Designing a nanobody against RecO

A glutamate sits on a loop of the bacterial DNA repair protein RecO, beside a patch of nonpolar side chains. That surface is the target, and the binder is a nanobody. All structures and outcomes described here come from computation, and none has been measured.

Target sequence: MERYDDDALVLSSVDYGESDRLVTLLTREHGKLTAFAAGARKSKRRFAGALEPFMRLRVHIVETRGSTVRLDGTDIVAGFYAAREDLSLIARALYAVELCRELTRDHEPQPELFALLESYLTRLDAKEAGPTSLLAFELSALAHAGLMPRFDSCSLCGGAPGERPRFDQAHGGAVCEPCGVRARESVAVPVALLSGLRALQEGARTPLPPELRARARGLLNVFIAHHLGRRLKSVDFMAQVGLD

Starting nanobody: QVQLQESGGGLVQAGGSLRLSCAASERTISDYNMGWFRQGPGKEREFAAAITSSGRKTYYADSVKGRFTISRDNDKNTVYLQMNSLKPDDTAVYYCAAVPAPISSILRLILGQNYWGQGTQVTVSS

Modelled complex:
């Protein structure tokens, strides 16, 4: 039996039986964990609302050899309560945690990804995360997962993307027009979109124009779904609530 | 646990109005965050509206904002959805939803992690 404390962000939680919950946590030093929260459905004192998505916690963990992970207690570090008042901020927060859940392996520490997610949620809560900030967050999260899309060169030949570039998620990003013949699933994209996305990968703070943001949203949705093998559920919710 | 029964659905012309009701039993709705979801033909069930147990906050999907109003009447143990300026795309089965307020946030209701009613059909003709 091992006991430890860690910093955590709640990625998801679900009801388990009549009185309990299973909670998926991204922890700073112990990676992604799914922990059993005994009595969480019934007790007002034990977890007091801490097990909601994107809560920032200090967690008390008990692990046993039977691979059972138990959440022994929590302390709320930040609840991001201002973000929870605004449906569009909720949608972006839920997407951010779902993406991190799908990009991480169990028990593998990724403290840089933890810091990235915490920072993004903090900016959402402060009303300081503009609509382009989600794209920047996604590109950084993909880079940490080793899935960095290529925007500055052809993914097939290595040459310049040219004046009529295409995007092909299966080949990892941009393709030039000649290579696009062989990339049957590729779609034509504006040069400005590729340069804008590359700038975001490099840390630029300049917002994309709305039409380029919409195209970028579509490209990243397709890229992520291809590499994960499924569409993220939170993408549909973002569409239902409309991004500000 | 809480039992939910929807009513007030039916056939209505485009541009018309309907008021849906969700009567609760076995529990008082003052202890619950309440909401409405809908499922159109061939579509997944989707969020439409929610209201906190206090009634102080309401939430709407973009597709219904400005046209639908959720409200609650704790004395009648009933939640309402006033639907105005109805469109054919509003045709769906509408479901009432509830989640316990003191333990669960409105977020669980938005995520569909709640108790459901049986649904009521709304059909909007051109």
């Amino acid at each position: 039996m091992e006991r430890y404390d860690d910093d955590a962000l709640v990625l998801s939680s679900v009801d388990y039986g009549e009185s309990d919950r299973l909670v998926t946590l991204l922890t700073r030093e112990h990676g992604k964990l799914t922990a059993f929260a005994a009595g969480a459905r019934k007790s007002k004192r034990r977890f007091a609302g801490a097990l909601e998505p994107f809560m920032r916690l200090r967690v008390h963990i008990v692990e046993t050899r039977g691979s059972t992970v138990r959440l022994d207690g929590t302390d709320i570090v930040a609840g991001f309560y201002a973000a929870r008042e605004d449906l569009s901020l909720i949608a972006r927060a839920l997407y951010a945690v779902e993406l991190c859940r799908e990009l991480t392996r169990d028990h593998e520490p990724q403290p840089e990804l933890f810091a990235l997610l915490e920072s993004y949620l903090t900016r959402l809560d402060a009303k300081e995360a503009g609509p382009t900030s989600l794209l920047a967050f996604e590109l950084s999260a993909l880079a940490h997962a080793g899935l960095m899309p290529r925007f500055d060169s052809c993914s097939l030949c290595g040459g310049a993307p040219g004046e009529r570039p295409r995007f092909d998620q299966a080949h990892g990003g941009a393709v030039c027009e000649p290579c696009g013949v062989r990339a049957r699933e590729s779609v034509a994209v504006p040069v400005a979109l590729l340069s804008g996305l590359r700038a975001l990968q490099e840390g630029a703070r300049t917002p994309l124009p709305p039409e380029l943001r919409a195209r970028a949203r579509g490209l990243l949705n397709v890229f992520i779904a291809h590499h994960l093998g499924r569409r993220l559920k939170s993408v549909d919710f973002m569409a239902q609530v409309g991004l500000d | 646990q809480v039992q939910l029964q929807e009513s007030g659905g039916g056939l209505v012309q485009a541009g018309g109005s309907l008021r849906l009701s969700c009567a609760a039993s076995e529990r008082t709705i003052s202890d619950y965050n309440m909401g409405w979801f809908r499922q159109g033909p061939g579509k997944e069930r989707e969020f439409a509206a929610a209201i906190t147990s206090s009634g102080r906050k309401t939430y709407y999907a973009d597709s219904v904002k400005g046209r639908f109003t959720i409200s609650r009447d704790n004395d009648k143990n009933t939640v309402y959805l006033q639907m105005n300026s109805l469109k054919p795309d509003d045709t769906a089965v509408y479901y009432c939803a509830a989640v316990p307020a003191p333990i669960s946030s409105i977020l669980r209701l938005i995520l569909g992690q709640n108790y459901w009613g049986q649904g009521t059909q709304v059909t909007v003709s051109s």

Numbering runs sequentially along each chain and follows no antibody scheme. The nanobody starts out meeting RecO through its CDR3 and CDR2 loops and its framework. Each design adds one nanobody mutation to the best design so far and is compared with it.

Q: Ser105 in CDR3 hydrogen-bonds to the target's loop glutamate, Glu52. What does S105T do?

A: It is predicted to boost binding, and this becomes the best design so far. Threonine keeps the hydrogen bond and also rests against Glu52. Its extra methyl group probably improves the fit while leaving the hydroxyl available.

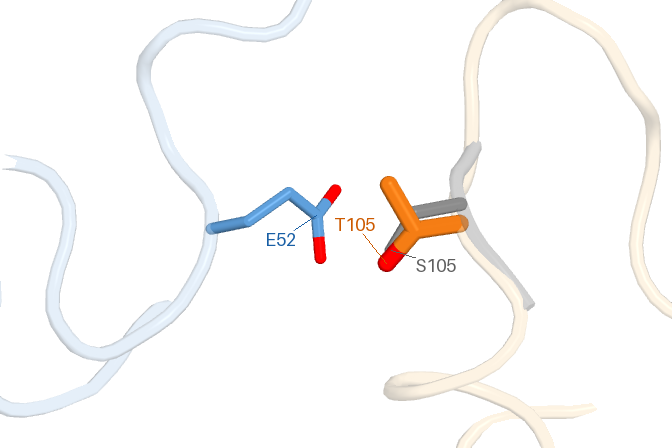
S105T beside Glu52, with the old side chain in gray, the new one in orange and target residues in blue. Throughout, dashed lines are the polar contacts of just the one model drawn; some don't hold up in repeat predictions, and the text doesn't count them.

Q: The neighboring Ser104 only grazes the target's Glu52. How does S104T fare?

A: Predicted affinity stays about level, so serine remains. Thr104 hydrogen-bonds to the backbone of RecO's Gly49 and touches Glu52 and Tyr81. Elsewhere, the nanobody's Tyr59 gains a hydrogen bond to the target's Arg84 backbone, while its Gln113 loses one to the target's Ser13 backbone. The gains and loss may cancel.

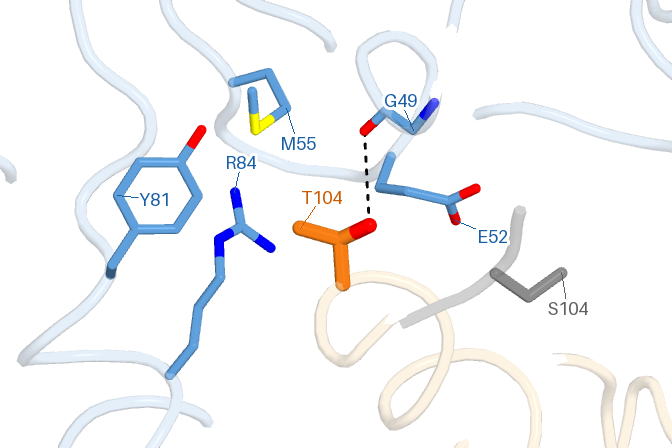
S104T near the target's Gly49, Glu52 and Tyr81, with the old binder laid onto the new pose.

Q: Arg108 in CDR3 forms a salt bridge with the target's Asp15 and touches Glu52, but lies near the positively charged Arg21. What follows from R108H?

A: Computed binding hardly changes, and arginine stays. Histidine hydrogen-bonds to RecO's Arg21 and Glu52 and lies against Arg21. It gives up the salt bridge but also removes the repulsion, apparently an even trade.

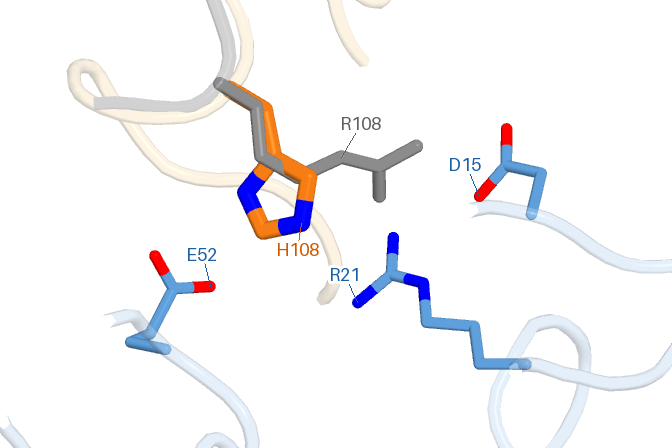
R108H among the target's Asp15, Arg21 and Glu52.

Q: Leu111 in CDR3 rests on Leu94 in a target helix. What is the effect of L111F?

A: The mutation is computed to be unfavorable and is dropped. Phenylalanine touches RecO's Leu94 and Phe237, while the nanobody's Gln113 trades its Ser13 hydrogen bond for contact with the target's Asp15. Although the ring reaches more surface, its shape may suit this spot less well than leucine's.

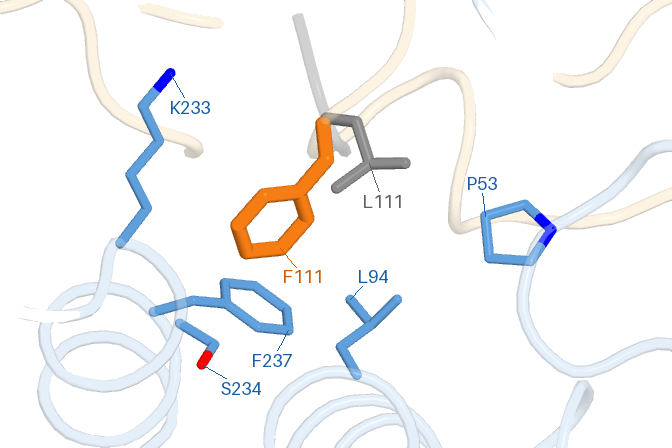
L111F with the target's Pro53, Leu94 and Phe237.

Q: L111P puts proline in place of the same leucine, the partner of the target's Leu94. What happens?

A: Predicted affinity falls sharply, and leucine is retained. The nanobody cannot be placed reliably, so there are no new contacts to interpret. Proline has a short reach, restricts the backbone and lacks an amide hydrogen, any of which could disturb this stretch of CDR3.

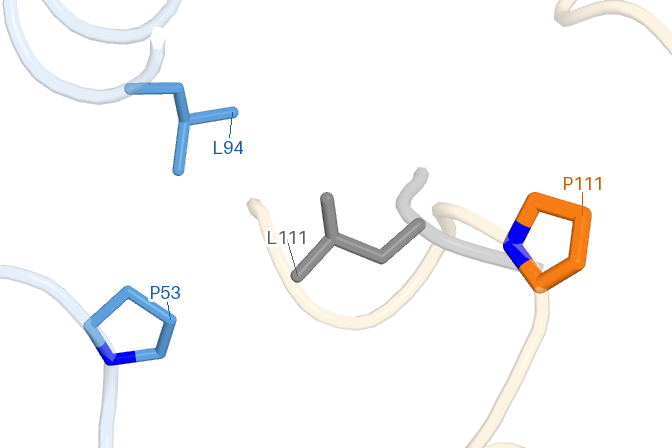
L111P near the target's Pro53 and Leu94.

Q: Tyr59 in CDR2 lies against Leu87 in a target helix. How does Y59V compare?

A: It is predicted to diminish binding greatly and is set aside. No dependable binding arrangement emerges. Valine is nonpolar but much smaller than tyrosine, and it probably cannot replace the broad face of the ring.

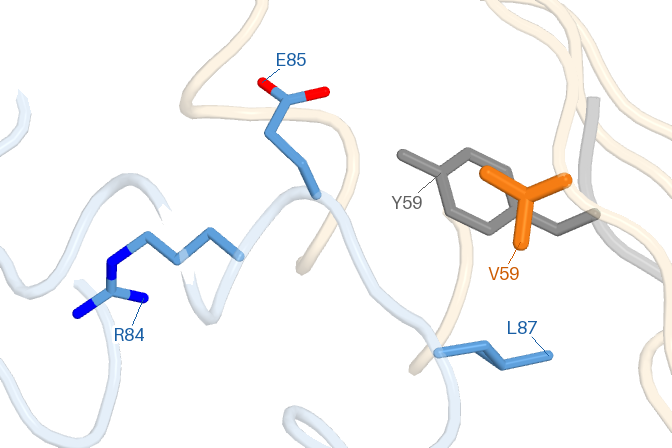
Y59V near the target's Arg84, Glu85 and Leu87.

Q: What if Tyr59, in contact with the target's Leu87, is replaced through Y59L?

A: A large fall in affinity is predicted, so tyrosine stays. Leucine still touches RecO's Leu87, and the nanobody's Lys57 gains a salt bridge with the target's Glu85. However, the framework's Asp62 loses its backbone-to-backbone hydrogen bond with the target's Gln240. Nonpolar contact alone seems insufficient, and the flat ring may help seat this whole side of the nanobody.

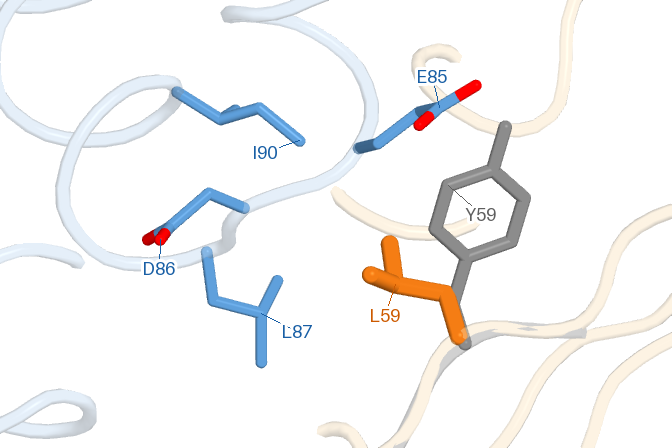
Y59L near the target's Glu85, Leu87 and Ile90, with the old binder laid onto the new pose.

Q: L111A shortens the CDR3 leucine that meets the target's Leu94. What is the result?

A: Predicted affinity falls, and the mutation is not kept. Alanine makes no lasting contact with RecO. The nanobody's Ser104 now touches the target's Arg84, and Gln113 loses its bond to the target's Ser13. With phenylalanine, proline and alanine all behind leucine, position 111 seems to need a nonpolar side chain of a particular size and shape.

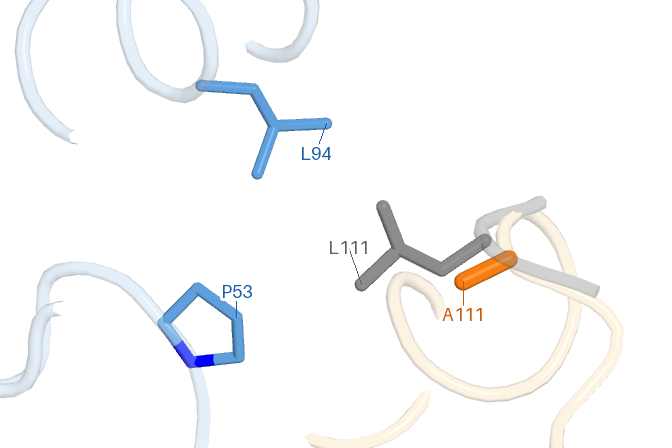
L111A beside the target's Pro53 and Leu94.

Q: The nanobody's Thr105 both touches and hydrogen-bonds to the target's Glu52. What does T105H do?

A: This design is computed to be unfavorable, so threonine remains. Histidine still touches Glu52, but the hydrogen bond is gone. Serine and threonine both make that bond, which suggests that a short side chain with a hydroxyl meets the carboxylate at a better distance and angle.

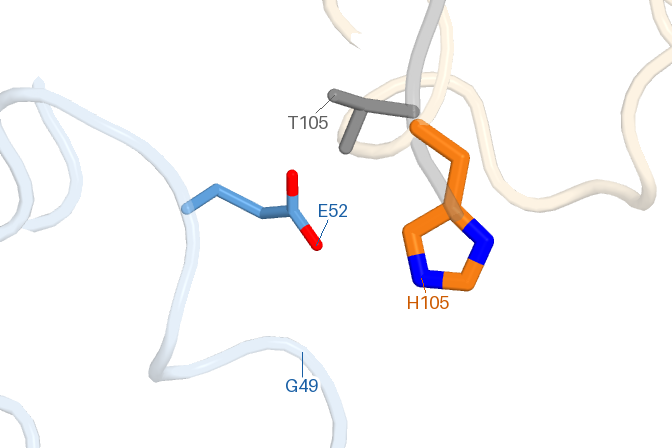
T105H with the target's Gly49 and Glu52.

Q: Tyr115 in CDR3 has no consistent contact with RecO. What comes of Y115R?

A: The computed effect is about neutral, and tyrosine is kept. The arginine lies near a like charge, the target's Arg41. The nanobody's Tyr59 and Ser104 gain hydrogen bonds to the backbones of RecO's Arg84 and Gly49 respectively, and its Pro102 touches Gly49, while Gln113 loses its bond to the target's Ser13. These shifts seem to bring no net benefit.

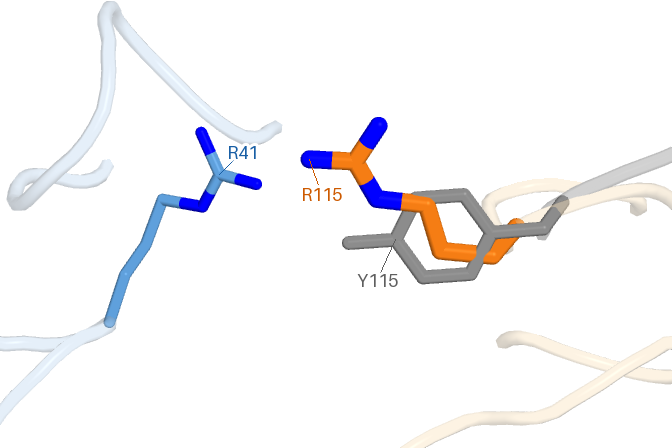
Y115R near the target's Arg41.

Q: Y59R places a long, positive side chain where the CDR2 tyrosine meets the target's Leu87. How does it fare?

A: Predicted affinity drops steeply, and the design is discarded. Its position on RecO is too uncertain to read contacts from. Despite the target's acidic Glu85 and Asp86 nearby, a flexible, charged side chain appears to be a poor substitute for the ring.

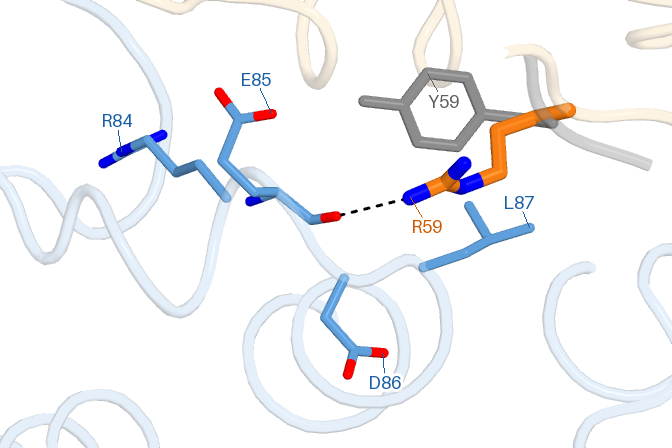
Y59R near the target's Arg84, Glu85, Asp86 and Leu87.

Q: Leu107 in CDR3 sits against the target's Pro53, Phe54 and Ile90. What is the effect of L107V?

A: Predicted affinity rises greatly, making this the best design so far. Valine keeps Pro53 and Phe54 and touches RecO's Leu94 in place of Ile90. The nanobody's Tyr59 gains a hydrogen bond to the target's Arg84 backbone, its Pro102 meets Gly49 and its Ile103 meets Tyr81, while Gln113 loses its bond to the target's Ser13.

Several of these shifts also occur in neutral designs, so they hardly explain the gain. Perhaps the more compact side chain lets CDR3 settle better into the nonpolar patch.

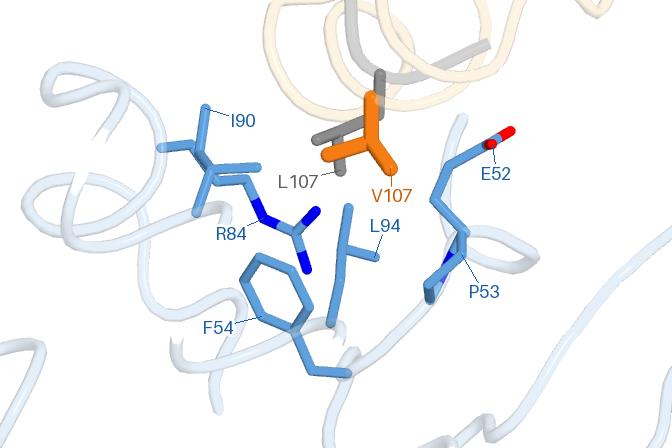
L107V among the target's Pro53, Phe54, Ile90 and Leu94.

Q: Ile110 in CDR3 contacts the target's Leu87, Ile90 and Phe237. What does I110L change?

A: Computed binding is essentially the same, and isoleucine stays. Leucine touches the same target residues. The side chains match in size and are both nonpolar, so this spot appears to tolerate either branching pattern.

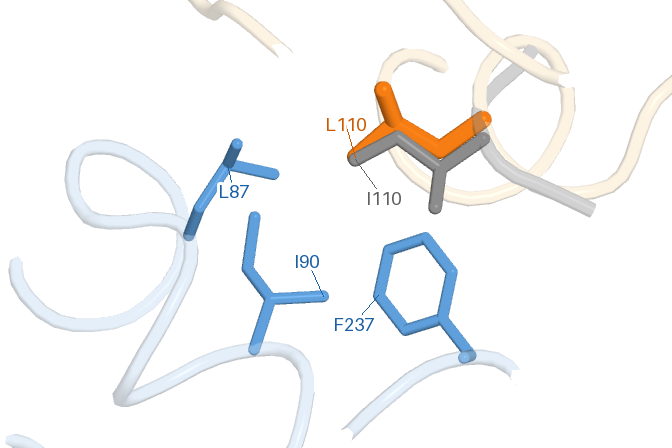
I110L against the target's Leu87, Ile90 and Phe237.

Q: With Val107 in place, the nanobody's Tyr59 touches the target's Glu85 and Leu87 and hydrogen-bonds to the Arg84 backbone. What does Y59R do in this setting?

A: It is again predicted to diminish binding severely, and tyrosine remains. The complex has no trustworthy arrangement. The improvement in CDR3 apparently cannot make up for losing the ring in CDR2.

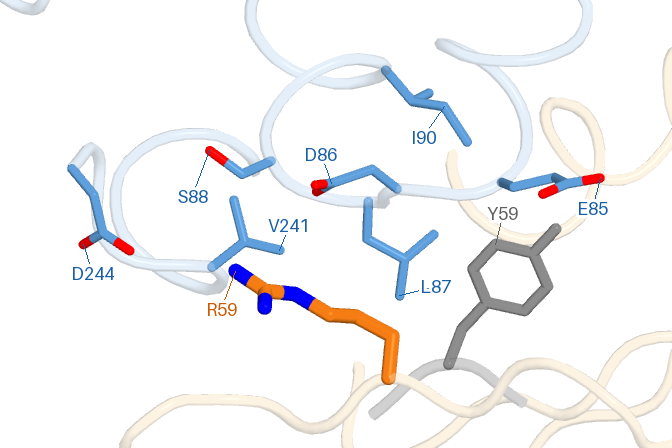
Y59R near the target's Glu85, Asp86, Leu87 and Ile90.

Q: Pro102 in CDR3 rests against the target's loop residue Gly49. How does P102R compare?

A: The mutation is computed to be favorable and joins the best design so far. Arginine itself only brushes RecO's Arg45. The nanobody's Thr105 gains hydrogen bonds to the target's Glu52, including one through backbone, and touches Arg84. Meanwhile, its Tyr59 and Ser104 lose their bonds to the target's Arg84 and Gly49 backbones, and its Ile103 leaves Tyr81.

The arginine's own contact does not explain the result. Removing proline may free the loop to position Thr105 better.

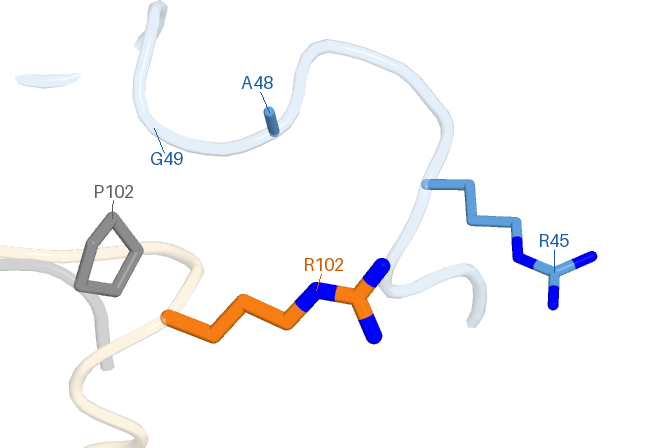
P102R near the target's Arg45, Ala48 and Gly49.

Q: The nanobody's Tyr59 now lies against the target's Glu85 and Leu87. What happens with Y59F?

A: Predicted affinity holds about steady, so tyrosine is kept. Phenylalanine makes the same contacts, and the framework's Phe47 also touches RecO's Leu87. Set beside the valine, leucine and arginine designs, this suggests that the aromatic ring matters and its hydroxyl is dispensable.

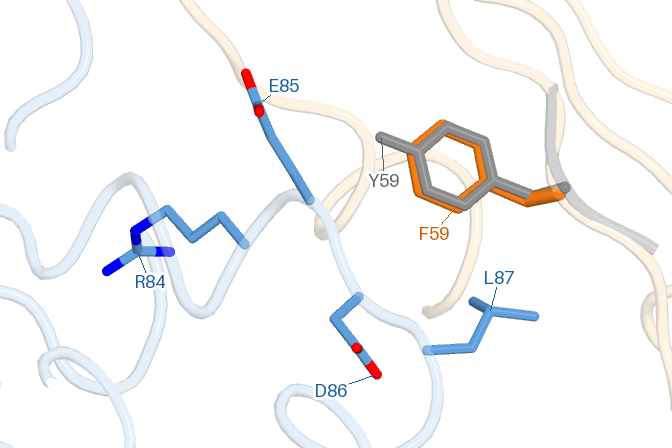
Y59F near the target's Arg84, Glu85 and Leu87.

The best design overall carries S105T, L107V and P102R. It is predicted to bind far better than the starting nanobody, and its interface is modelled with confidence.

Final nanobody: QVQLQESGGGLVQAGGSLRLSCAASERTISDYNMGWFRQGPGKEREFAAAITSSGRKTYYADSVKGRFTISRDNDKNTVYLQMNSLKPDDTAVYYCAAVPARISTIVRLILGQNYWGQGTQVTVSS

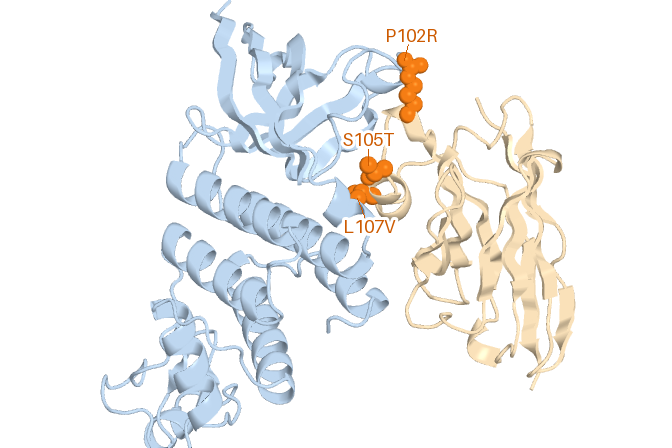
The whole final complex, with RecO in pale blue, the nanobody in pale orange and side chains that differ from the start as orange spheres.

For this target, the predictions favor a close-fitting set of nonpolar side chains in CDR3. Compact valine suits position 107, where it finally touches RecO's Phe54, Arg84 and Ile90. Isoleucine or leucine suits 110, against the target's Leu87, Ile90 and Phe237, and leucine suits 111, against Pro53 and Leu94.

They also favor an aromatic ring at nanobody position 59, over the target's Glu85 and Leu87, and a small hydroxyl side chain at 105, preferably threonine, to bond with Glu52. Arginine is preferred to proline at 102, possibly for the loop's shape. The framework's Phe47 and Asp62 meet the target's Phe237 and Gln240 respectively, though neither is tested by mutation. Nanobody positions 104, 108 and 115 each tolerate the one alternative tried.

The changes to avoid, by these predictions, are valine, leucine or arginine at 59, histidine at 105, and phenylalanine, alanine or especially proline at 111.